# A minibinder for a Synechococcus nucleotidyltransferase domain-containing protein

The binder covered a surface of this Synechococcus protein made up of a helix carrying polar and hydrophobic side chains, the loop that follows it, and a neighbouring loop bearing a tryptophan. Every structure and outcome here came from computational prediction, not from experiment.

Target sequence: MSQDIAYKKSNKITPWAVTEAKIAQVLERLLLDGSSAKIIIFGSAVRGELQFANDLDLMVIEKNISNRYQEIIRLRKLLSDVLIPIDLVVTTEESFSERSLIPGTIEYQAALQGRVLYEAS

The starting binder had three helices and this sequence: LSFYFFFFMRKFLKDDNIEKGIELYNQFLDDVHKIVQQRINSDDEDLPIKSEDELDKIFKDVFEKYKKRLQ

Structure prediction before any mutation:
């Protein structure tokens, strides 16, 4: 906690700062993986607060998922060489289409406020 | 999940040894991943990960190993 404050006072960017370059690296890994139908970032990184974002809120939407929790871990390992704290949400196209219309869901927030990095045609 | 990321990073930030923090965090994730993959690839149909609570338990159990190492 206090170490993070001291780091900011020195005007240094922490090694885990969310940057456009790291977002591009995340996108690259997900596209090479090939399982994503749609990729959305949202939260503070999108509200024009990139330099102050503590993490990257990332939604990965896939056509089919056999087990959501297993897929979360697979994707976290896939992205582990990009040094940012990622808040990962993994869901299906079907679930996203339904839940993005329901206020209060994370899918609604991503649809309303998010930045689409990729969408398969 | 960012709790674990920050635990490892903050542990080494003071000593300007963030590379060690990154290394240990990645090892931690790799250990969790192997357990998850083992359950997926096992012929034991009892225990695919079926809930967030089960995943949380795997993270916590693995984390205790690293917590002890850093004490």

Each mutant was built on, and compared with, the best design so far, called the template. Edited residues always belong to the binder, and the residues they contact belong to the target.

## The Tyr69 region and the binder's N-terminus

The first mutant had aspartate in place of Leu1 and tyrosine in place of both Val36 and Ile49, and predicted binding was about unchanged. The original residues had rested against Arg76, Gln70 and Tyr69, respectively. The mutant could not be placed reliably, so its contacts were unknown.

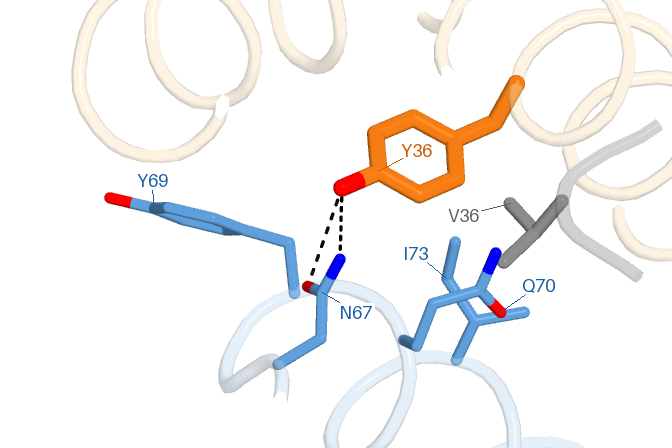
Tyrosine in place of Val36 near target Tyr69, Gln70 and Ile73, with the old side chain gray, the new one orange and target residues blue. The close-ups each come from a single predicted structure, whose polar contacts are dashed; a bond that most other predictions lack is treated as absent in the text.

Leucine in place of both Asp30 and Ser51, with alanine in place of Leu55, was predicted to diminish binding. Asp30 had formed a salt bridge with Lys77, and Leu55 in helix 3 had lain against Tyr69 and Ile73. No dependable pose emerged, but losing a charge pair and shrinking a hydrophobic side chain were plausible costs.

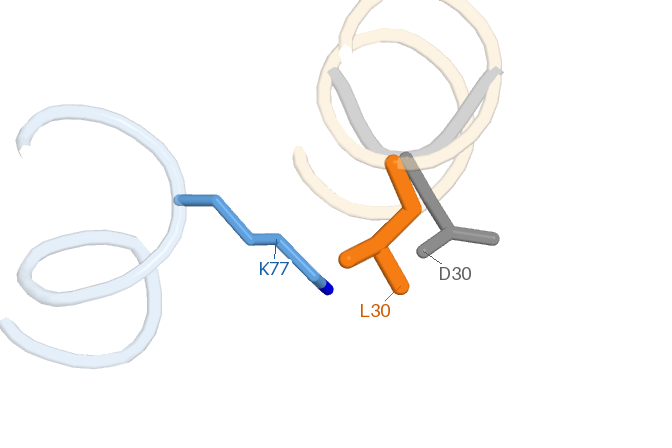
Leucine in place of Asp30 beside target Lys77, with the mutant laid onto the template's pose.

Serine in place of Leu1 and glutamate in place of Arg10 were predicted to boost binding. Ser1 only grazed Arg76. In helix 1, Arg10 had merely brushed Asp4, whereas Glu10 lay against Met1 and Trp16 and hydrogen-bonded to the Asp4 backbone. Binder Leu29 also reached Lys77. The added contacts may have helped, and this mutant became the template.

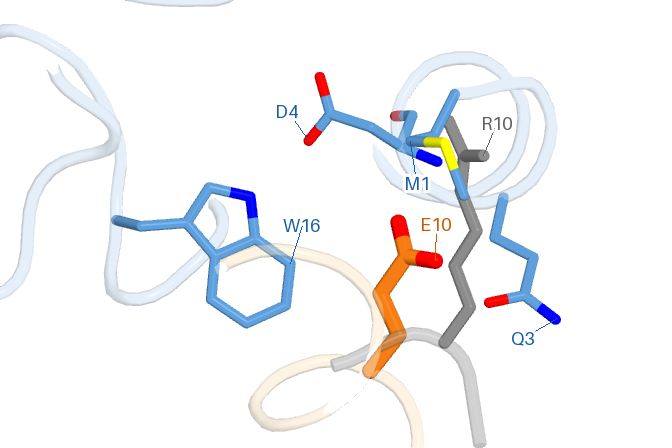
Glutamate in place of Arg10, with target Met1, Asp4 and Trp16.

With serine in place of Asp30, glycine in place of Lys50 and leucine in place of Glu52, predicted binding diminished sharply. Asp30 had paired with Lys77 and Glu52 had leaned on Tyr69, which Lys50 hardly reached. The new pose was uncertain, though removing two acids facing a helix rich in basic residues may have hurt.

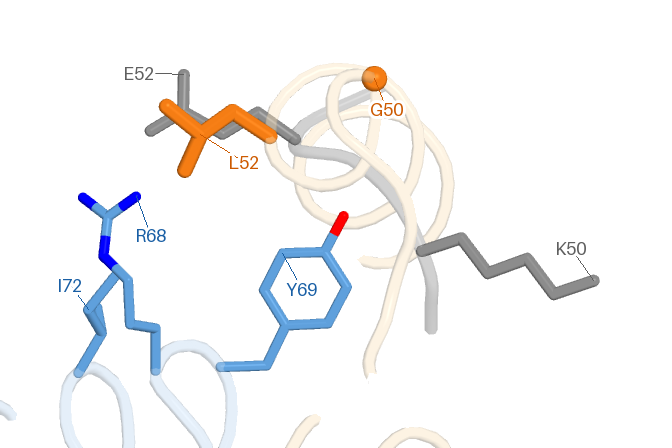
Leucine in place of Glu52 and glycine in place of Lys50, near target Arg68, Tyr69 and Ile72.

## The Trp16 and Leu83 patch

Asparagine in place of Met9, together with glutamate in place of Asp30, was predicted to diminish binding. Met9 had nestled against Trp16 and Leu83, a nonpolar setting ill suited to an amide. Glu30 retained the charge, but without a trustworthy pose the fate of the Lys77 salt bridge was unknown.

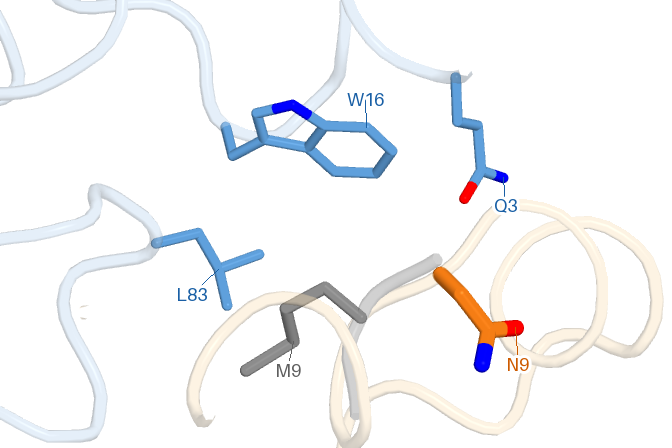
Asparagine in place of Met9, near target Trp16 and Leu83.

The next mutant carried leucine in place of Met9 and histidine in place of Leu55, and was predicted to diminish binding greatly. Its position on the target was unresolved. Branched leucine may have fitted Trp16 and Leu83 less well than flexible methionine, or polar histidine may have disrupted the packing on Tyr69 and Ile73.

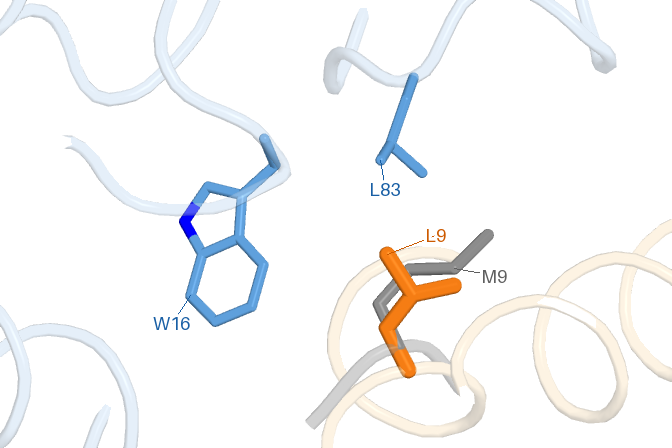
Leucine in place of Met9, with target Trp16 and Leu83.

Asparagine in place of both Phe5 and Phe6, plus leucine in place of Ile22, also diminished predicted binding severely. Phe5 had covered Trp16, Leu83, Ile84 and Pro85, Phe6 had shared Trp16 and Pro85, and Ile22 had met Leu83. No reliable pose remained, probably because small amides could not replace two rings on this hydrophobic patch.

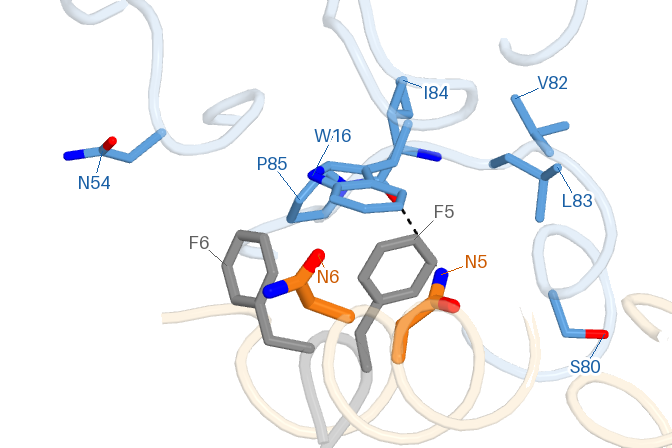
Asparagine in place of Phe5 and Phe6, facing target Trp16, Leu83, Ile84 and Pro85.

## The contacts of binder helix 2

Glutamate in place of His33, with no other edit, was predicted to boost binding. Like histidine, it lay against Ile73, but it added a salt bridge to Lys77, the likely source of the gain. Binder Ile18 also took up the contact with Leu83 that Met9 lost. The edit was carried forward.

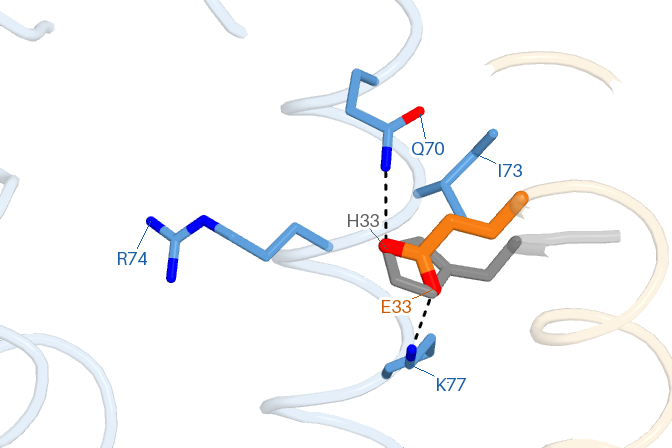
Glutamate in place of His33, with target Gln70, Ile73 and Lys77.

Leucine in place of Ile18, lysine in place of Gln37 and asparagine in place of Ser51 left predicted binding much as it was. Position 18 moved from Leu83 to Pro15, position 37 traded a hydrogen bond with Gln70 for simple packing, and position 51 still only skimmed Tyr69. The template was retained.

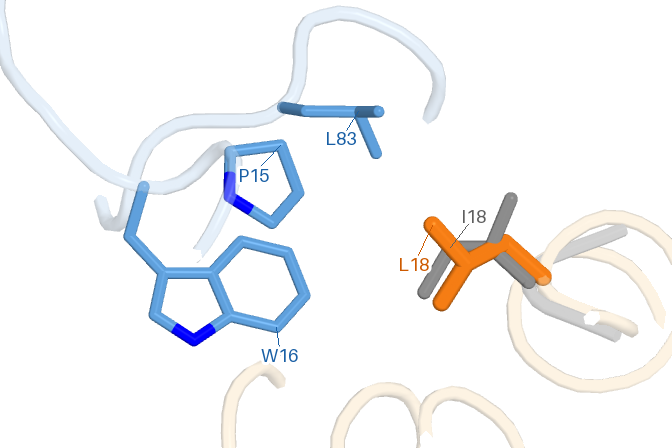
Leucine in place of Ile18, among target Pro15, Trp16 and Leu83.

Asparagine in place of Glu33, isoleucine in place of Val36 and phenylalanine in place of Ile49 together boosted predicted binding. Asn33 gave up the Lys77 salt bridge but hydrogen-bonded to Gln70 and stayed against Ile73. Ile36 kept Gln70 while leaving Ile73, and Phe49 set a ring against Tyr69. All three entered the template, their separate contributions unknown.

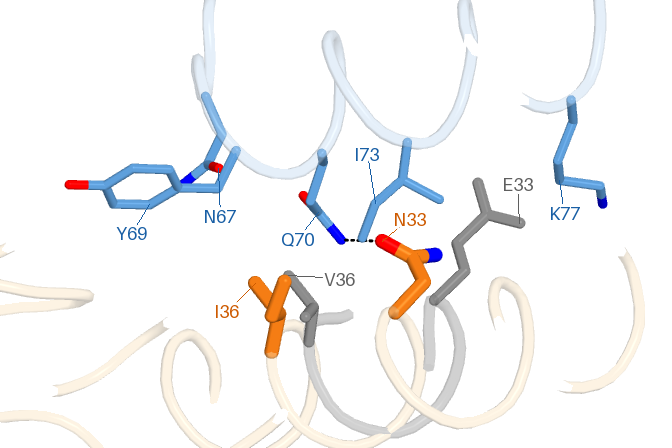
Asparagine in place of Glu33 and isoleucine in place of Val36, near target Gln70, Ile73 and Lys77.

## The Pro85 and Tyr69 ends of the site

A mutant with leucine in place of Phe6, asparagine in place of Lys14 and aspartate in place of Glu52 was predicted to boost binding. Leu6 kept Trp16 and Pro85, Asp52 kept a salt bridge to Arg68, and position 14 still had no lasting contact, so these sites did not explain the gain. Elsewhere, binder Leu29 gained Ile73, and binder Ile36 and Glu54 gained Tyr69, while some other contacts lapsed. This became the template.

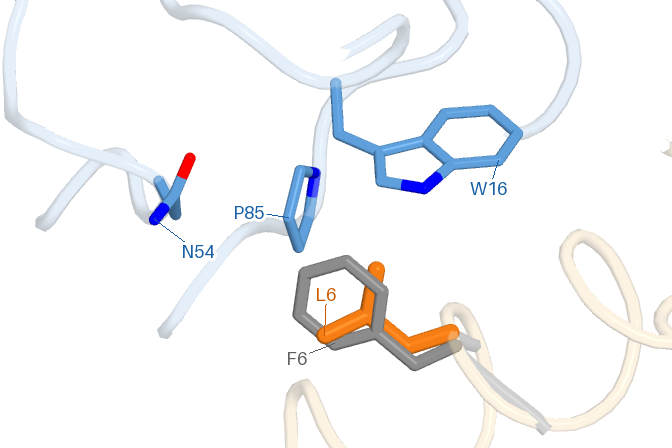
Leucine in place of Phe6, against target Trp16 and Pro85.

Methionine in place of Phe5, tyrosine in place of Phe49 and glutamate in place of Lys50 made little difference to predicted binding and were not kept. Met5 preserved the ring's contacts with Trp16, Leu83, Ile84 and Pro85, suggesting that hydrophobic reach mattered more than aromaticity. Tyr49 exchanged packing on Tyr69 for a backbone hydrogen bond with Arg68, and position 50 stayed peripheral.

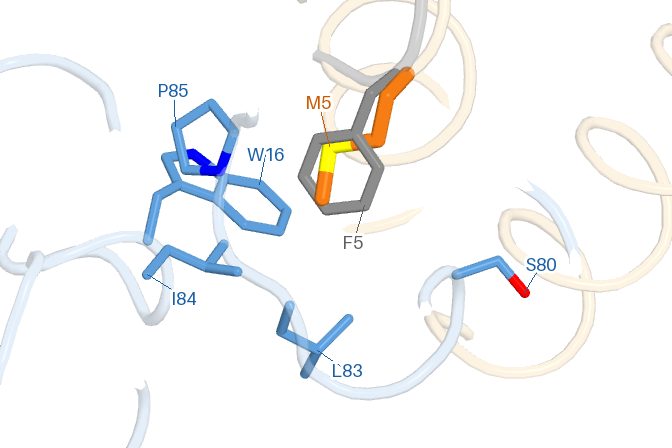
Methionine in place of Phe5, with target Trp16, Leu83, Ile84 and Pro85.

Leucine in place of Phe5, valine in place of Glu10 and glutamate in place of Ile40 were predicted to diminish binding steeply. Leu5 held Trp16 and Pro85 but missed Leu83 and Ile84, perhaps for lack of reach, and Val10 left Trp16. Glu40 hydrogen-bonded to Asn67 instead of resting on Gln70, which also lost its hydrogen bonds with binder Asn33 and Gln37.

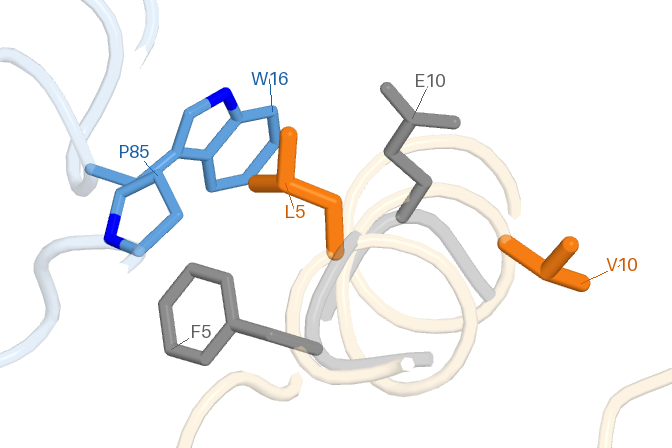
Leucine in place of Phe5 and valine in place of Glu10, near target Trp16 and Pro85, with the old binder laid onto the new pose.

With phenylalanine in place of Ser1, serine in place of Asn33 and glutamine in place of Ile36, predicted binding diminished greatly. Phe1 settled on Arg76, Ser33 still hydrogen-bonded to Gln70, and Gln36 bonded to Asn67 and Gln70. However, binder Leu29 and Val32 came away from Ile73, and binder Ser2 from Pro85. The polar bonds apparently did not repay the lost packing.

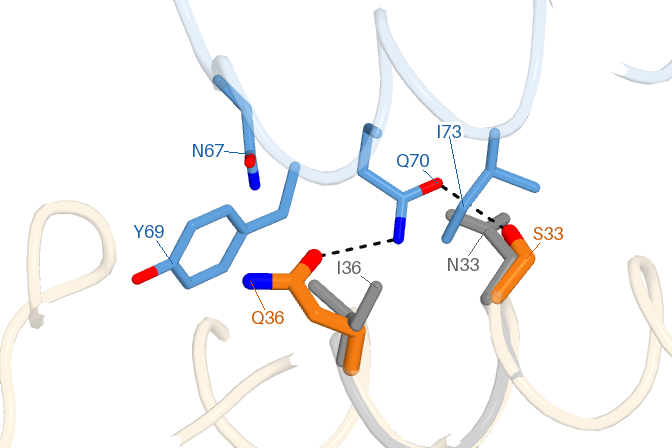
Glutamine in place of Ile36 and serine in place of Asn33, with target Asn67, Tyr69, Gln70 and Ile73.

Asparagine in place of Phe5, with phenylalanine in place of both Asp52 and Leu55, was likewise predicted to diminish binding heavily. Asn5 replaced broad hydrophobic coverage with a hydrogen bond to the Ile84 backbone. Both new rings lay against Tyr69 and Ile72, but the Arg68 salt bridge was gone. Either loss could have outweighed the added bulk.

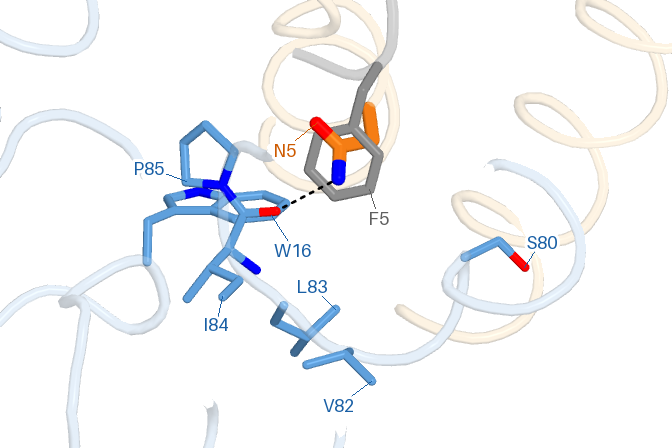
Asparagine in place of Phe5, near target Trp16, Leu83, Ile84 and Pro85.

## The target helix from Ile73 to Asp81

Leucine in place of Ile22, tyrosine in place of Ile40 and valine in place of Ser51 had no clear effect on predicted binding. Leu22 added Ser80 to the existing contacts with Asp81 and Leu83, Tyr40 shifted from Gln70 to Tyr69, and Val51 lost a backbone hydrogen bond with Tyr69. Gains and losses seemingly balanced, and the template stayed.

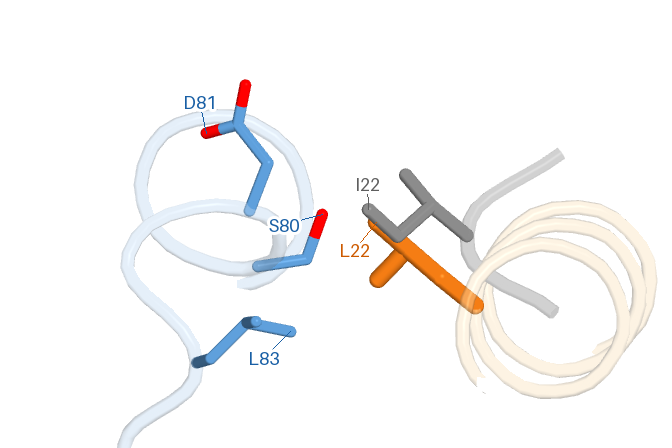
Leucine in place of Ile22, beside target Ser80, Asp81 and Leu83.

Valine in place of Glu10, phenylalanine in place of Leu29 and tyrosine in place of Phe49 were predicted to diminish binding. Val10 remained on Trp16, and Phe29 met Ile73, Arg76 and Lys77 as leucine had. Tyr49 left Tyr69 and only grazed Ser66, while binder Ile40 lost Gln70. Since Tyr49 had been tolerated earlier, the contacts offered no clear cause.

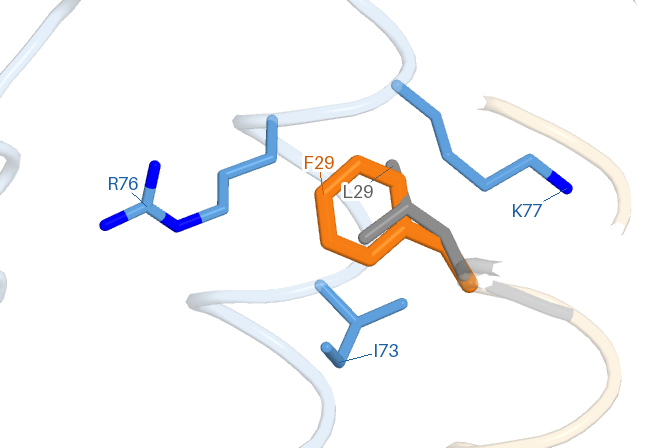
Phenylalanine in place of Leu29, against target Ile73, Arg76 and Lys77.

## What the target wants from a binder

The best design carried Ser1, Leu6, Glu10, Asn14, Asn33, Ile36, Phe49 and Asp52. It was predicted to bind far better than the starting design, with a confidently modelled interface.

Its sequence was: SSFYFLFFMEKFLNDDNIEKGIELYNQFLDDVNKIIQQRINSDDEDLPFKSDDELDKIFKDVFEKYKKRLQ

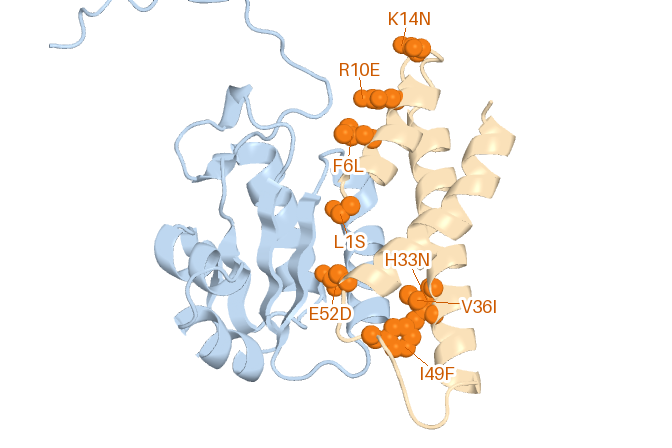
The final complex, with the target pale blue, the binder pale orange and side chains that differ from the start as orange spheres.

The predictions favored hydrophobic cover for target Trp16, Leu83, Ile84 and Pro85: phenylalanine or methionine at binder position 5, supported by Leu6, Met9 and Glu10. They also favored nonpolar side chains around target Tyr69 and Ile73, supplied by binder Leu29, Val32, Ile36, Phe49, Leu55 and Phe59.

Beside these patches, the predictions favored acids at binder positions 30 and 52, facing target Lys77 and Arg68. Position 33 did well with glutamate paired to Lys77, and the best design used asparagine bonded to Gln70.

The edits to avoid, by prediction, were asparagine or leucine at binder positions 5 and 9, uncharged residues at 30 and 52, valine at 10, glutamine at 36, and alanine, histidine or phenylalanine at 55. Each was tested only alongside other edits, so its individual cost remained an inference.